Nanobody design against bacterial stage V sporulation protein S

Target, stage V sporulation protein S: METLKVSSKSNPNKVAGAIVGSLNKNEKLEIQAIGAGAVNQASKALAVARRFLAEEGKDLYAVPGFIEVEIDGETRTGITFRVYLTKKKAE

Starting nanobody, numbered sequentially rather than by an antibody scheme: QLQLVESGGGLVQAGGSLRLSCTASGSVVIMGWFRQGPGKEREFVAYILVDGGNTYYADSVKGRFTISRDNAKNTLYLQMNSLKSEDTAVYYCAALGANYSYGFVWGKGTRVTVSS

In silico complex, binder last:
């Protein structure tokens, strides 16, 4: 599973491009986001990626989880999104 | 505001070639081509990831169409070879901009007609 790290300074449109590229290769990926700003950018990127995939008749879904990382000797809890490619429902 | 201007459409005989162009007015991260034939839904043709240059094609055009990009001119191309009547459509350029506007931008389209 490919891993994509997102920060609070990440550009959501650029991250969305990486999401689309990774899903087209592997049909799945994991996003890692440490801190509220990073989670915000990751969530925006997922929303943008959905708009692109819809034009291909595709969609995605994301399952949130936790990850623990060590930063400067301290353990911090981050958010993961496990992202999966799916077909757009015809409704 | 990101704007897309297509050109290069026209009338061509089956078996012929055309090259479509699309110039973007700002920074982009994905560019692509979609088309809508008479009485059909708009369908994916090809796209390119600006970073890294990876390309993707619909099965119906693989081997006949080539998507490419001139980064200096901020211009997307679609080289269409071995054209068939089934390729008759309005071809739309689409792009995801690098700015914080969240959404794909669409060109007005350029008409391609393939005659026998």
């Amino acid at each position: 599973m490919e891993t994509l790290k997102v920060s609070s300074k990440s550009n959501p449109n650029k991250v969305a491009g990486a999401i689309v590229g990774s899903l087209n290769k592997n049909e799945k990926l994991e996003i890692q986001a440490i801190g509220a700003g990073a989670v915000n950018q990751a969530s925006k990127a997922l929303a943008v990626a959905r708009r692109f995939l819809a034009e291909e008749g595709k969609d995605l879904y994301a399952v949130p989880g936790f990850i623990e990382v060590e930063i400067d000797g301290e353990t911090r809890t981050g958010i993961t999104f496990r992202v999966y490619l799916t077909k757009k429902k015809a409704e | 505001q990101l704007q897309l201007v297509e050109s290069g459409g026209g009338l061509v005989q089956a078996g012929g070639s055309l090259r479509l162009s699309c110039t973007a007015s700002g920074s982009v991260v994905i560019m692509g081509w979609f088309r809508q034939g008479p009485g059909k839904e708009r369908e994916f043709v090809a796209y390119i990831l600006v970073d890294g240059g990876n390309t993707y094609y619909a099965d119906s055009v693989k081997g006949r169409f080539t998507i490419s990009r001139d980064n200096a001119k901020n211009t997307l191309y679609l080289q269409m070879n071995s054209l068939k009547s089934e390729d008759t459509a309005v071809y739309y350029c689409a792009a995801l901009g690098a700015n914080y506007s969240y959404g794909f931008v669409w060109g007005k389209g350029t008409r391609v007609t393939v005659s026998s």

Every structure and effect on binding described here was computed, and none was measured.

Step 1. Mutating binder Ile30 to Val and Gly97 to Ile likely disfavored complex formation. Ile30 had rested against target Gly17 and Phe52, and the Gly97 backbone had hydrogen-bonded to target Asn13. The variant could not be placed reliably, leaving shortened reach at 30 and crowding at 97 as possible causes. The starting design remained the baseline.

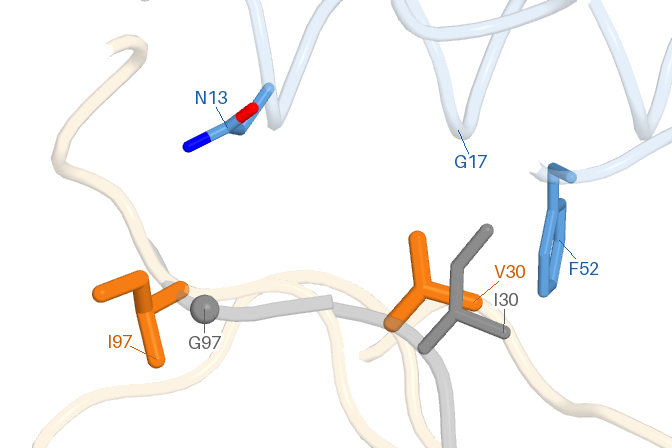
Ile30 to Val and Gly97 to Ile near target Asn13, Gly17 and Phe52, with old side chains gray, new ones orange and target residues blue. Dashes in these pictures mark polar contacts in a single prediction; the text follows the consensus of the predictions, so the two can differ.

Step 2. Tyr47 to Val with Leu49 to Thr was a predicted loss for binding and was dropped. Tyr47 had covered target Val20 and Phe52 and hydrogen-bonded to Asn24, while Leu49 only grazed the target. No dependable pose emerged, but valine offers neither tyrosine's reach nor a polar group.

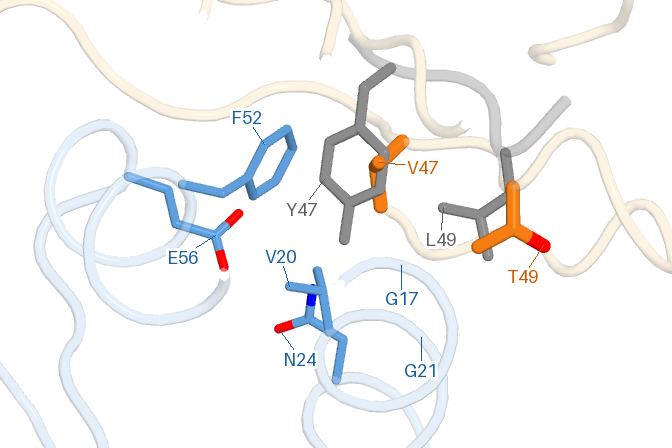
Tyr47 to Val and Leu49 to Thr near target Gly17, Val20, Asn24 and Phe52.

Step 3. Tyr47 to Pro and Tyr100 to Trp were tried; modelled binding fell, and the baseline stood. The pair replaced the same ring at 47 and another that had touched target Pro12. Proline may have distorted its framework strand, although the pose was uncertain and tryptophan could share the blame.

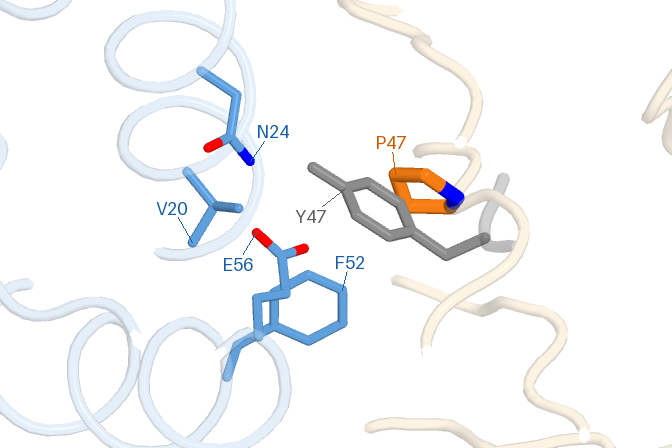
Tyr47 to Pro near target Val20, Asn24, Phe52 and Glu56.

Step 4. The Ala98 to Tyr, Gly103 to Asp variant showed improved predicted binding and became the baseline. Tyr98 kept the backbone hydrogen bond to target Asn11 and added packing against it. Asp103 formed a salt bridge with target Arg51, which glycine had hardly reached, and binder Asp51 gained one with target Lys14. Better charge pairing plausibly helped, but neither mutation was tested alone.

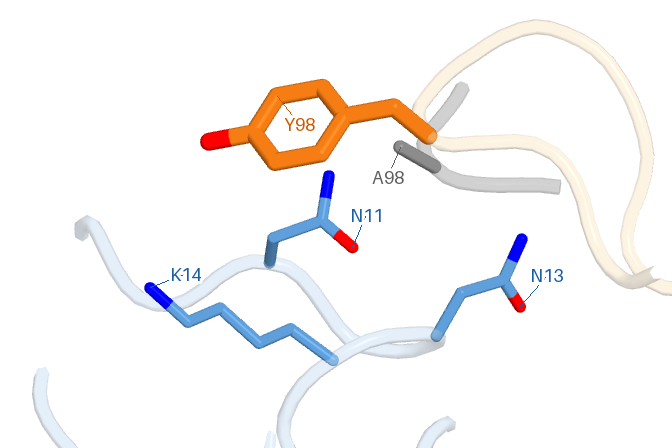
Ala98 to Tyr near target Asn11, Asn13 and Lys14.

Step 5. Tyr47 to Phe with Tyr98 to Gln likely left complex formation about the same, and neither was kept. Phe47 still met target Val20 and Phe52 but lacked the hydrogen bond to Asn24. Gln98 retained only the backbone bond to target Asn11. Apparently neither the hydroxyl at 47 nor the ring at 98 was essential here.

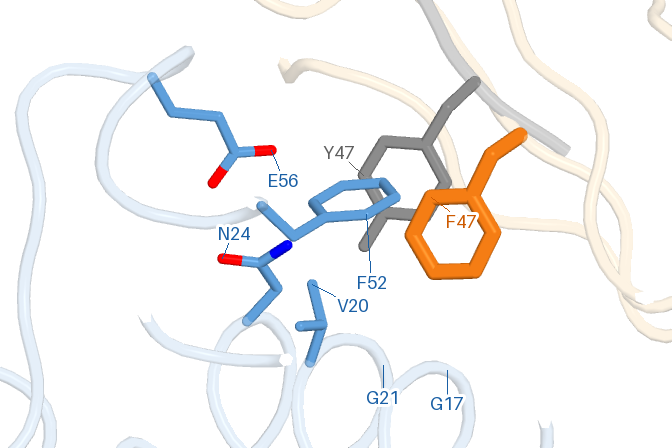
Tyr47 to Phe near target Val20, Asn24 and Phe52.

Step 6. Leu96 to Val with Tyr98 to Ser was a large predicted loss and was discarded. Leu96 had packed against target Val48, and Tyr98 against target Asn11. The variant had no trustworthy pose. Since position 98 had just tolerated glutamine, the shorter hydrophobe at 96 was a reasonable but unproven suspect.

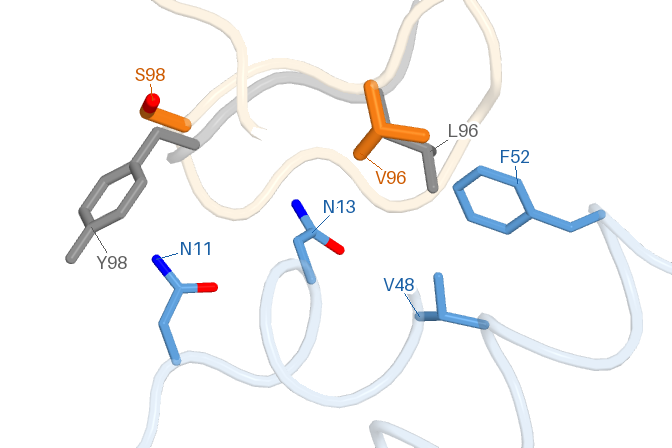
Leu96 to Val and Tyr98 to Ser near target Asn11, Asn13, Val48 and Phe52.

Step 7. Tyr102 to Asp was tried alone; computed binding dropped, so tyrosine stayed. It had lain against target Pro12 and Val48, with a backbone hydrogen bond to target Arg51. The new complex was too uncertain to read, but a carboxylate probably suited that nonpolar patch poorly.

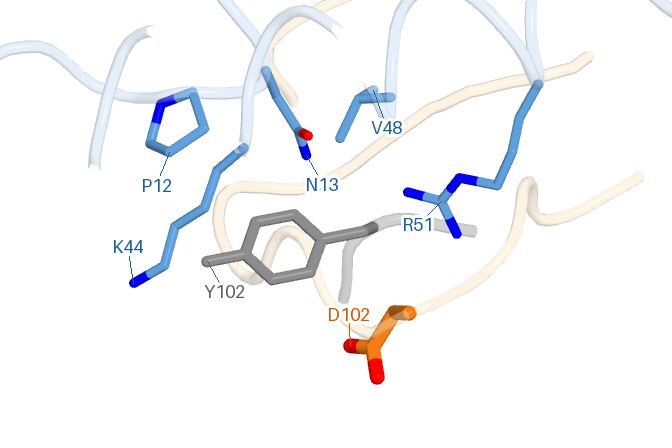
Tyr102 to Asp near target Pro12, Val48 and Arg51.

Step 8. The Val29 to Phe, Asn99 to Asp variant showed sharply reduced predicted binding and was rejected. Val29 had sat against target Asn13 and Lys14, whereas Asn99 only brushed target Asn11. A phenyl ring may have been too large, though without a credible pose the new charge could not be ruled out.

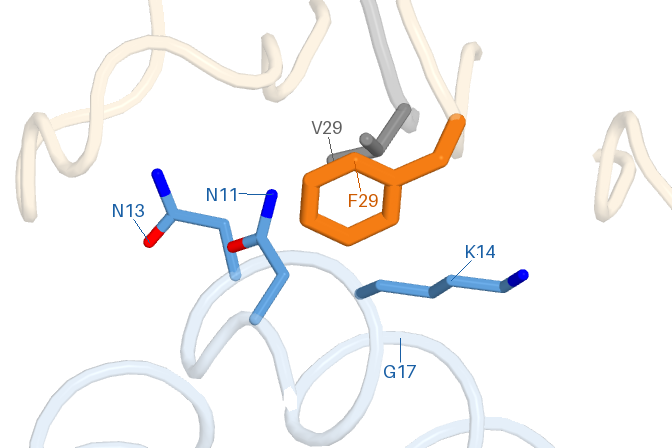
Val29 to Phe near target Asn11, Asn13, Lys14 and Gly17.

Step 9. Tyr102 to Pro with Phe104 to Thr likely favored complex formation, and both entered the baseline. Pro102 packed against target Val48 and Arg51, while Thr104 kept contact with target Phe52 but not Glu55. In the same CDR3 loop, Tyr98 reached target Lys14, Asn99 hydrogen-bonded to target Asn11, and the Tyr100 backbone bonded to target Asn13. Smaller residues may have let the loop settle more favorably.

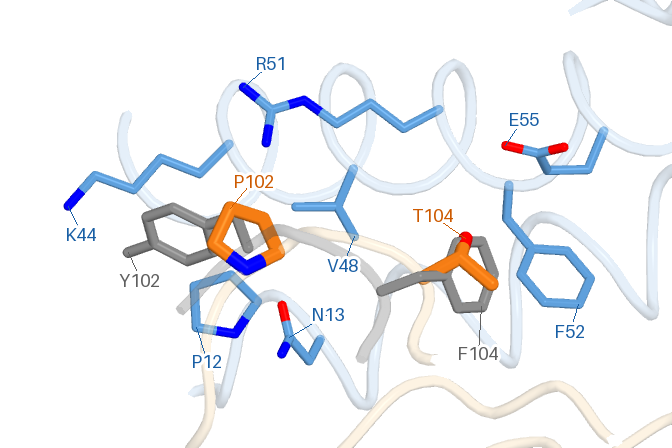
Tyr102 to Pro and Phe104 to Thr near target Val48, Arg51, Phe52 and Glu55.

Step 10. Tyr98 to Ala with Thr104 to Phe was a modelled loss, so neither reversion was kept. Ala98 held its backbone bond but lost the packing against target Asn11 and Lys14, while Phe104 still touched target Phe52. The new hydrogen bonds from binder Asn99 and Tyr100 also vanished, suggesting that the loop's contacts were interdependent.

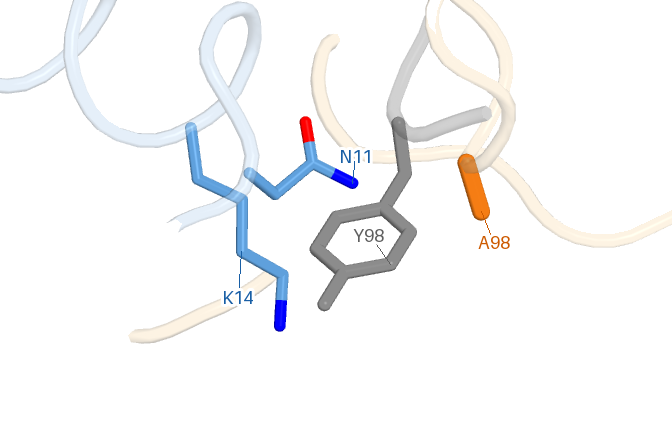
Tyr98 to Ala near target Asn11 and Lys14.

Step 11. Val29 to Ile and Thr104 to Asn were tried; predicted binding fell steeply, and the baseline held. Val29 had contacted target Asn13 and Lys14, and Thr104 target Phe52, but the variant found no convincing placement. Extra bulk at 29 was again a candidate cause, as was losing threonine's methyl group beside an aromatic ring.

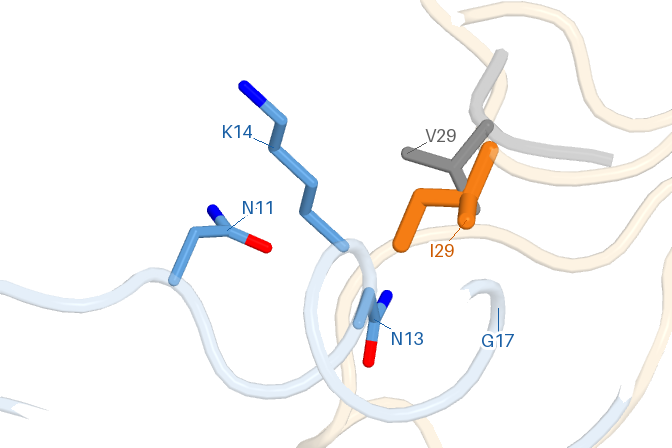
Val29 to Ile, overlaid on the earlier design's pose, near target Asn13 and Lys14.

Step 12. The Ile30 to Trp, Tyr98 to Leu variant showed essentially unchanged predicted binding and was not adopted. Trp30 met target Phe52 as isoleucine had. Leu98 preserved the backbone bond to target Asn11 and the packing against Lys14, so a sizeable aliphatic group seemed able to do much of the ring's work.

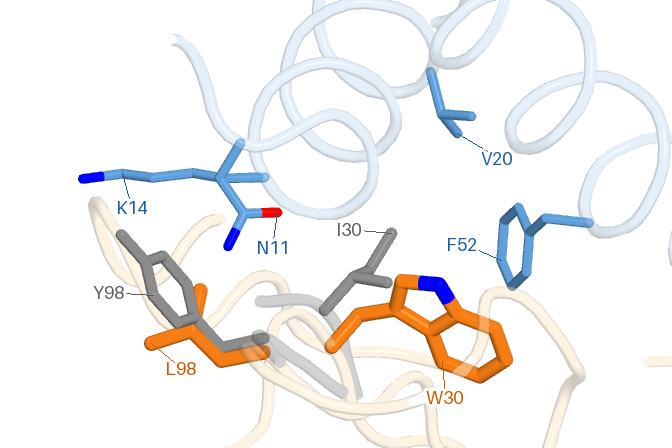
Tyr98 to Leu and Ile30 to Trp near target Asn11, Lys14, Val20 and Phe52.

Step 13. Pro102 to Asp likely disfavored complex formation strongly, and proline was retained. Aspartate exchanged packing against target Val48 and Arg51 for a backbone hydrogen bond to that arginine, with no salt bridge. Binder Leu96 also lost target Val48, and binder Tyr47 and Tyr56 lost target Asn24. As in step 7, placing a charge beside nonpolar surface looked costly.

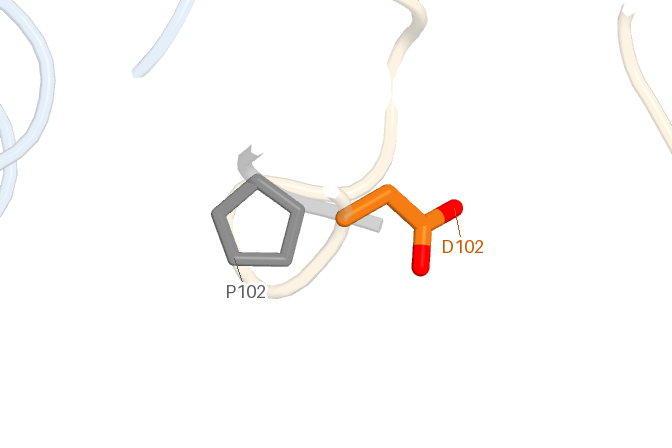
Pro102 to Asp, with the old binder overlaid on the new pose and no target residue near enough to draw.

Step 14. Ile30 to Phe was a predicted loss and was set aside. The ring kept target Phe52 and added Gly17, but binder Tyr56, Tyr98 and Asn99 lost contacts with target Asn24, Lys14 and Asn11, respectively. A shifted fit seemed likelier than simple excess size, since tryptophan had been tolerated in step 12.

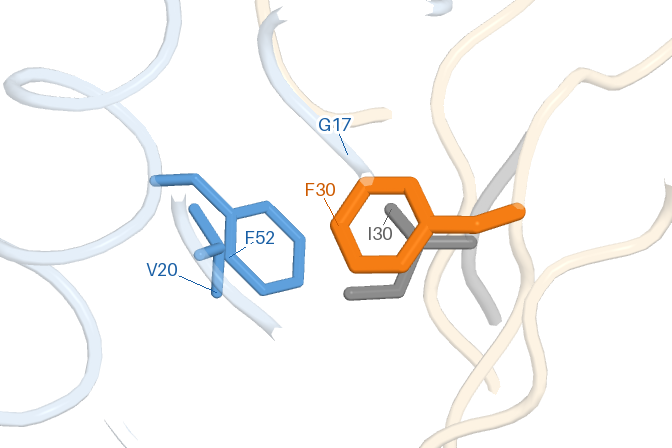
Ile30 to Phe near target Gly17, Val20 and Phe52.

Step 15. Tyr56 to Trp and Asp103 to Gln were tried; modelled binding held about steady, as did the baseline. Trp56 still leaned on target Asn24, while Gln103 gave up the salt bridge to target Arg51. Either that bridge contributed little or something compensated, perhaps the new contact between binder Leu96 and target Phe52.

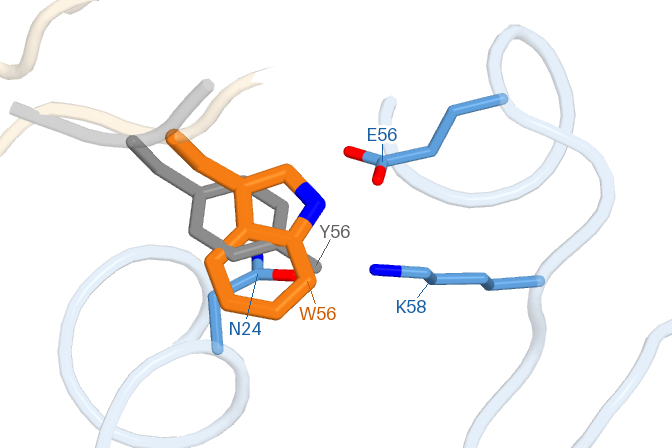
Tyr56 to Trp near target Asn24, Glu56 and Lys58.

Step 16. The Leu49 to Tyr variant showed reduced predicted binding, so leucine stayed. The side chain's contact moved along the target helix from Gly21 to Gly17, with no changes elsewhere. The contacts alone did not explain the loss.

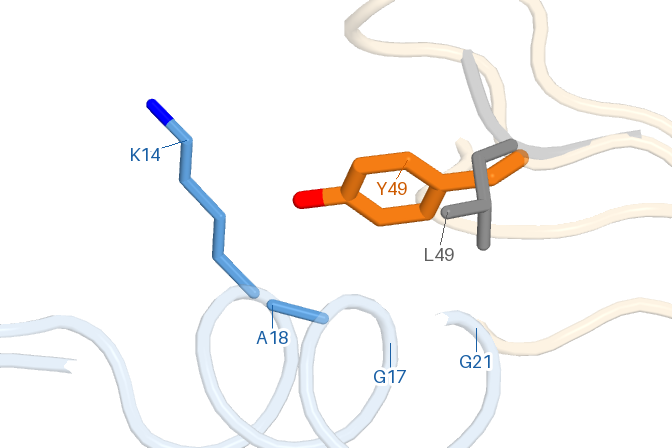
Leu49 to Tyr near target Lys14, Gly17, Ala18 and Gly21.

Step 17. Tyr47 to Asn likely favored complex formation by a wide margin and joined the baseline. Asparagine surrendered the contacts with target Val20, Phe52 and Asn24 and hydrogen-bonded to target Glu56 instead. Binder Leu49 gained packing against target Ala18, and binder Tyr56 against target Lys58. A compact amide donating to a carboxylate may have allowed a closer fit, and the valine, proline and phenylalanine side chains tried earlier could not make that bond.

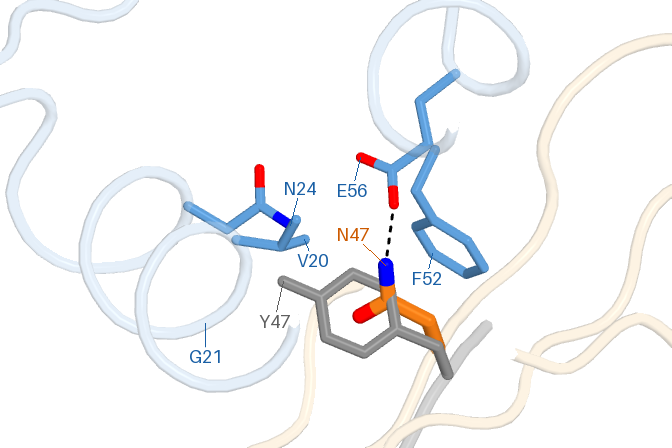
Tyr47 to Asn near target Val20, Asn24, Phe52 and Glu56.

Step 18. Gly97 to Ser with Thr104 to Phe was a large computed loss and was not carried forward. Gly97 had bonded to target Asn13 through its backbone, and Thr104 had touched target Phe52. No reliable pose remained. Position 97 may need glycine's size or flexibility, but Phe104 had also featured in the loss at step 10.

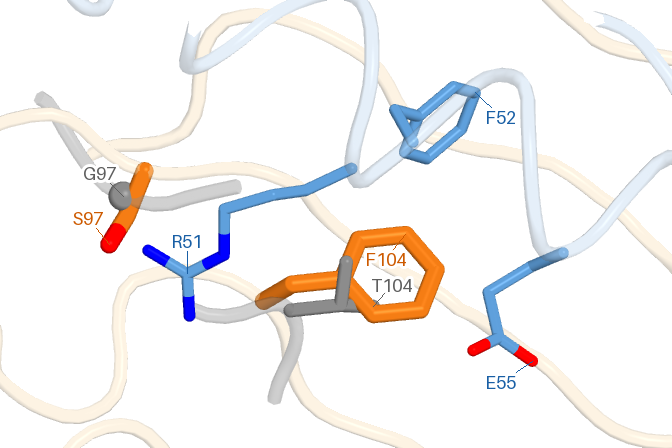
Thr104 to Phe and Gly97 to Ser, with target Arg51, Phe52 and Glu55.

Step 19. Tyr56 to His and Pro102 to Gly were tried; predicted binding hardly moved, and the baseline was kept. His56 preserved the packing against target Asn24 and the hydrogen bond to Lys58. Gly102 only skimmed target Val48, suggesting that aspartate's trouble there came more from its own side chain than from lost packing.

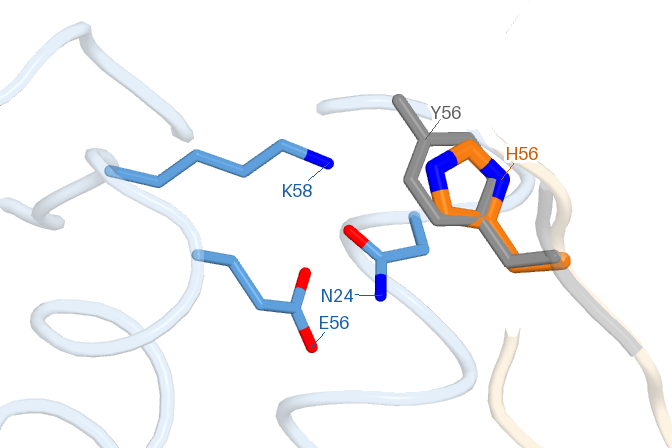
Tyr56 to His near target Asn24, Glu56 and Lys58.

The best design came from step 17 and carried Tyr47 to Asn, Ala98 to Tyr, Tyr102 to Pro, Gly103 to Asp and Phe104 to Thr. Its predicted binding was far better than that of the start, with moderate confidence in the interface.

Final nanobody: QLQLVESGGGLVQAGGSLRLSCTASGSVVIMGWFRQGPGKEREFVANILVDGGNTYYADSVKGRFTISRDNAKNTLYLQMNSLKSEDTAVYYCAALGYNYSPDTVWGKGTRVTVSS

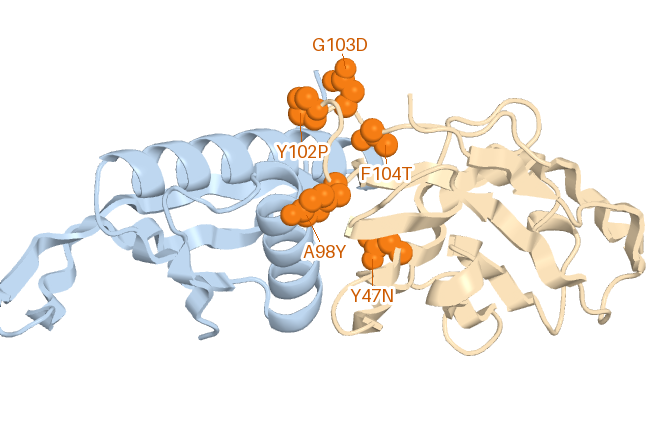
The final complex, with the target pale blue, the binder pale orange and side chains that differ from the start as orange spheres.

For this target, the predictions favored a CDR3 whose residues 97 to 101 hydrogen-bonded to target Asn11 and Asn13, mostly through backbone, with a substantial side chain such as tyrosine or leucine at 98. Binder Ile30, Leu96, Pro102 and Thr104 covered the nonpolar surface formed by target Val20, Val48 and Phe52. The clearest single predicted gain was a short hydrogen-bond donor at binder position 47, facing target Glu56. Salt bridges linked binder Arg42 to target Glu55 and binder Asp103 to target Arg51, though the latter appeared replaceable, and binder position 56 accepted several aromatic rings.

The predictions argued against aspartate at binder position 102, phenylalanine at 30 and tyrosine at 49. On the weaker evidence of paired mutations, they also favored leaving Val29, Leu96 and Gly97 alone and keeping threonine at 104.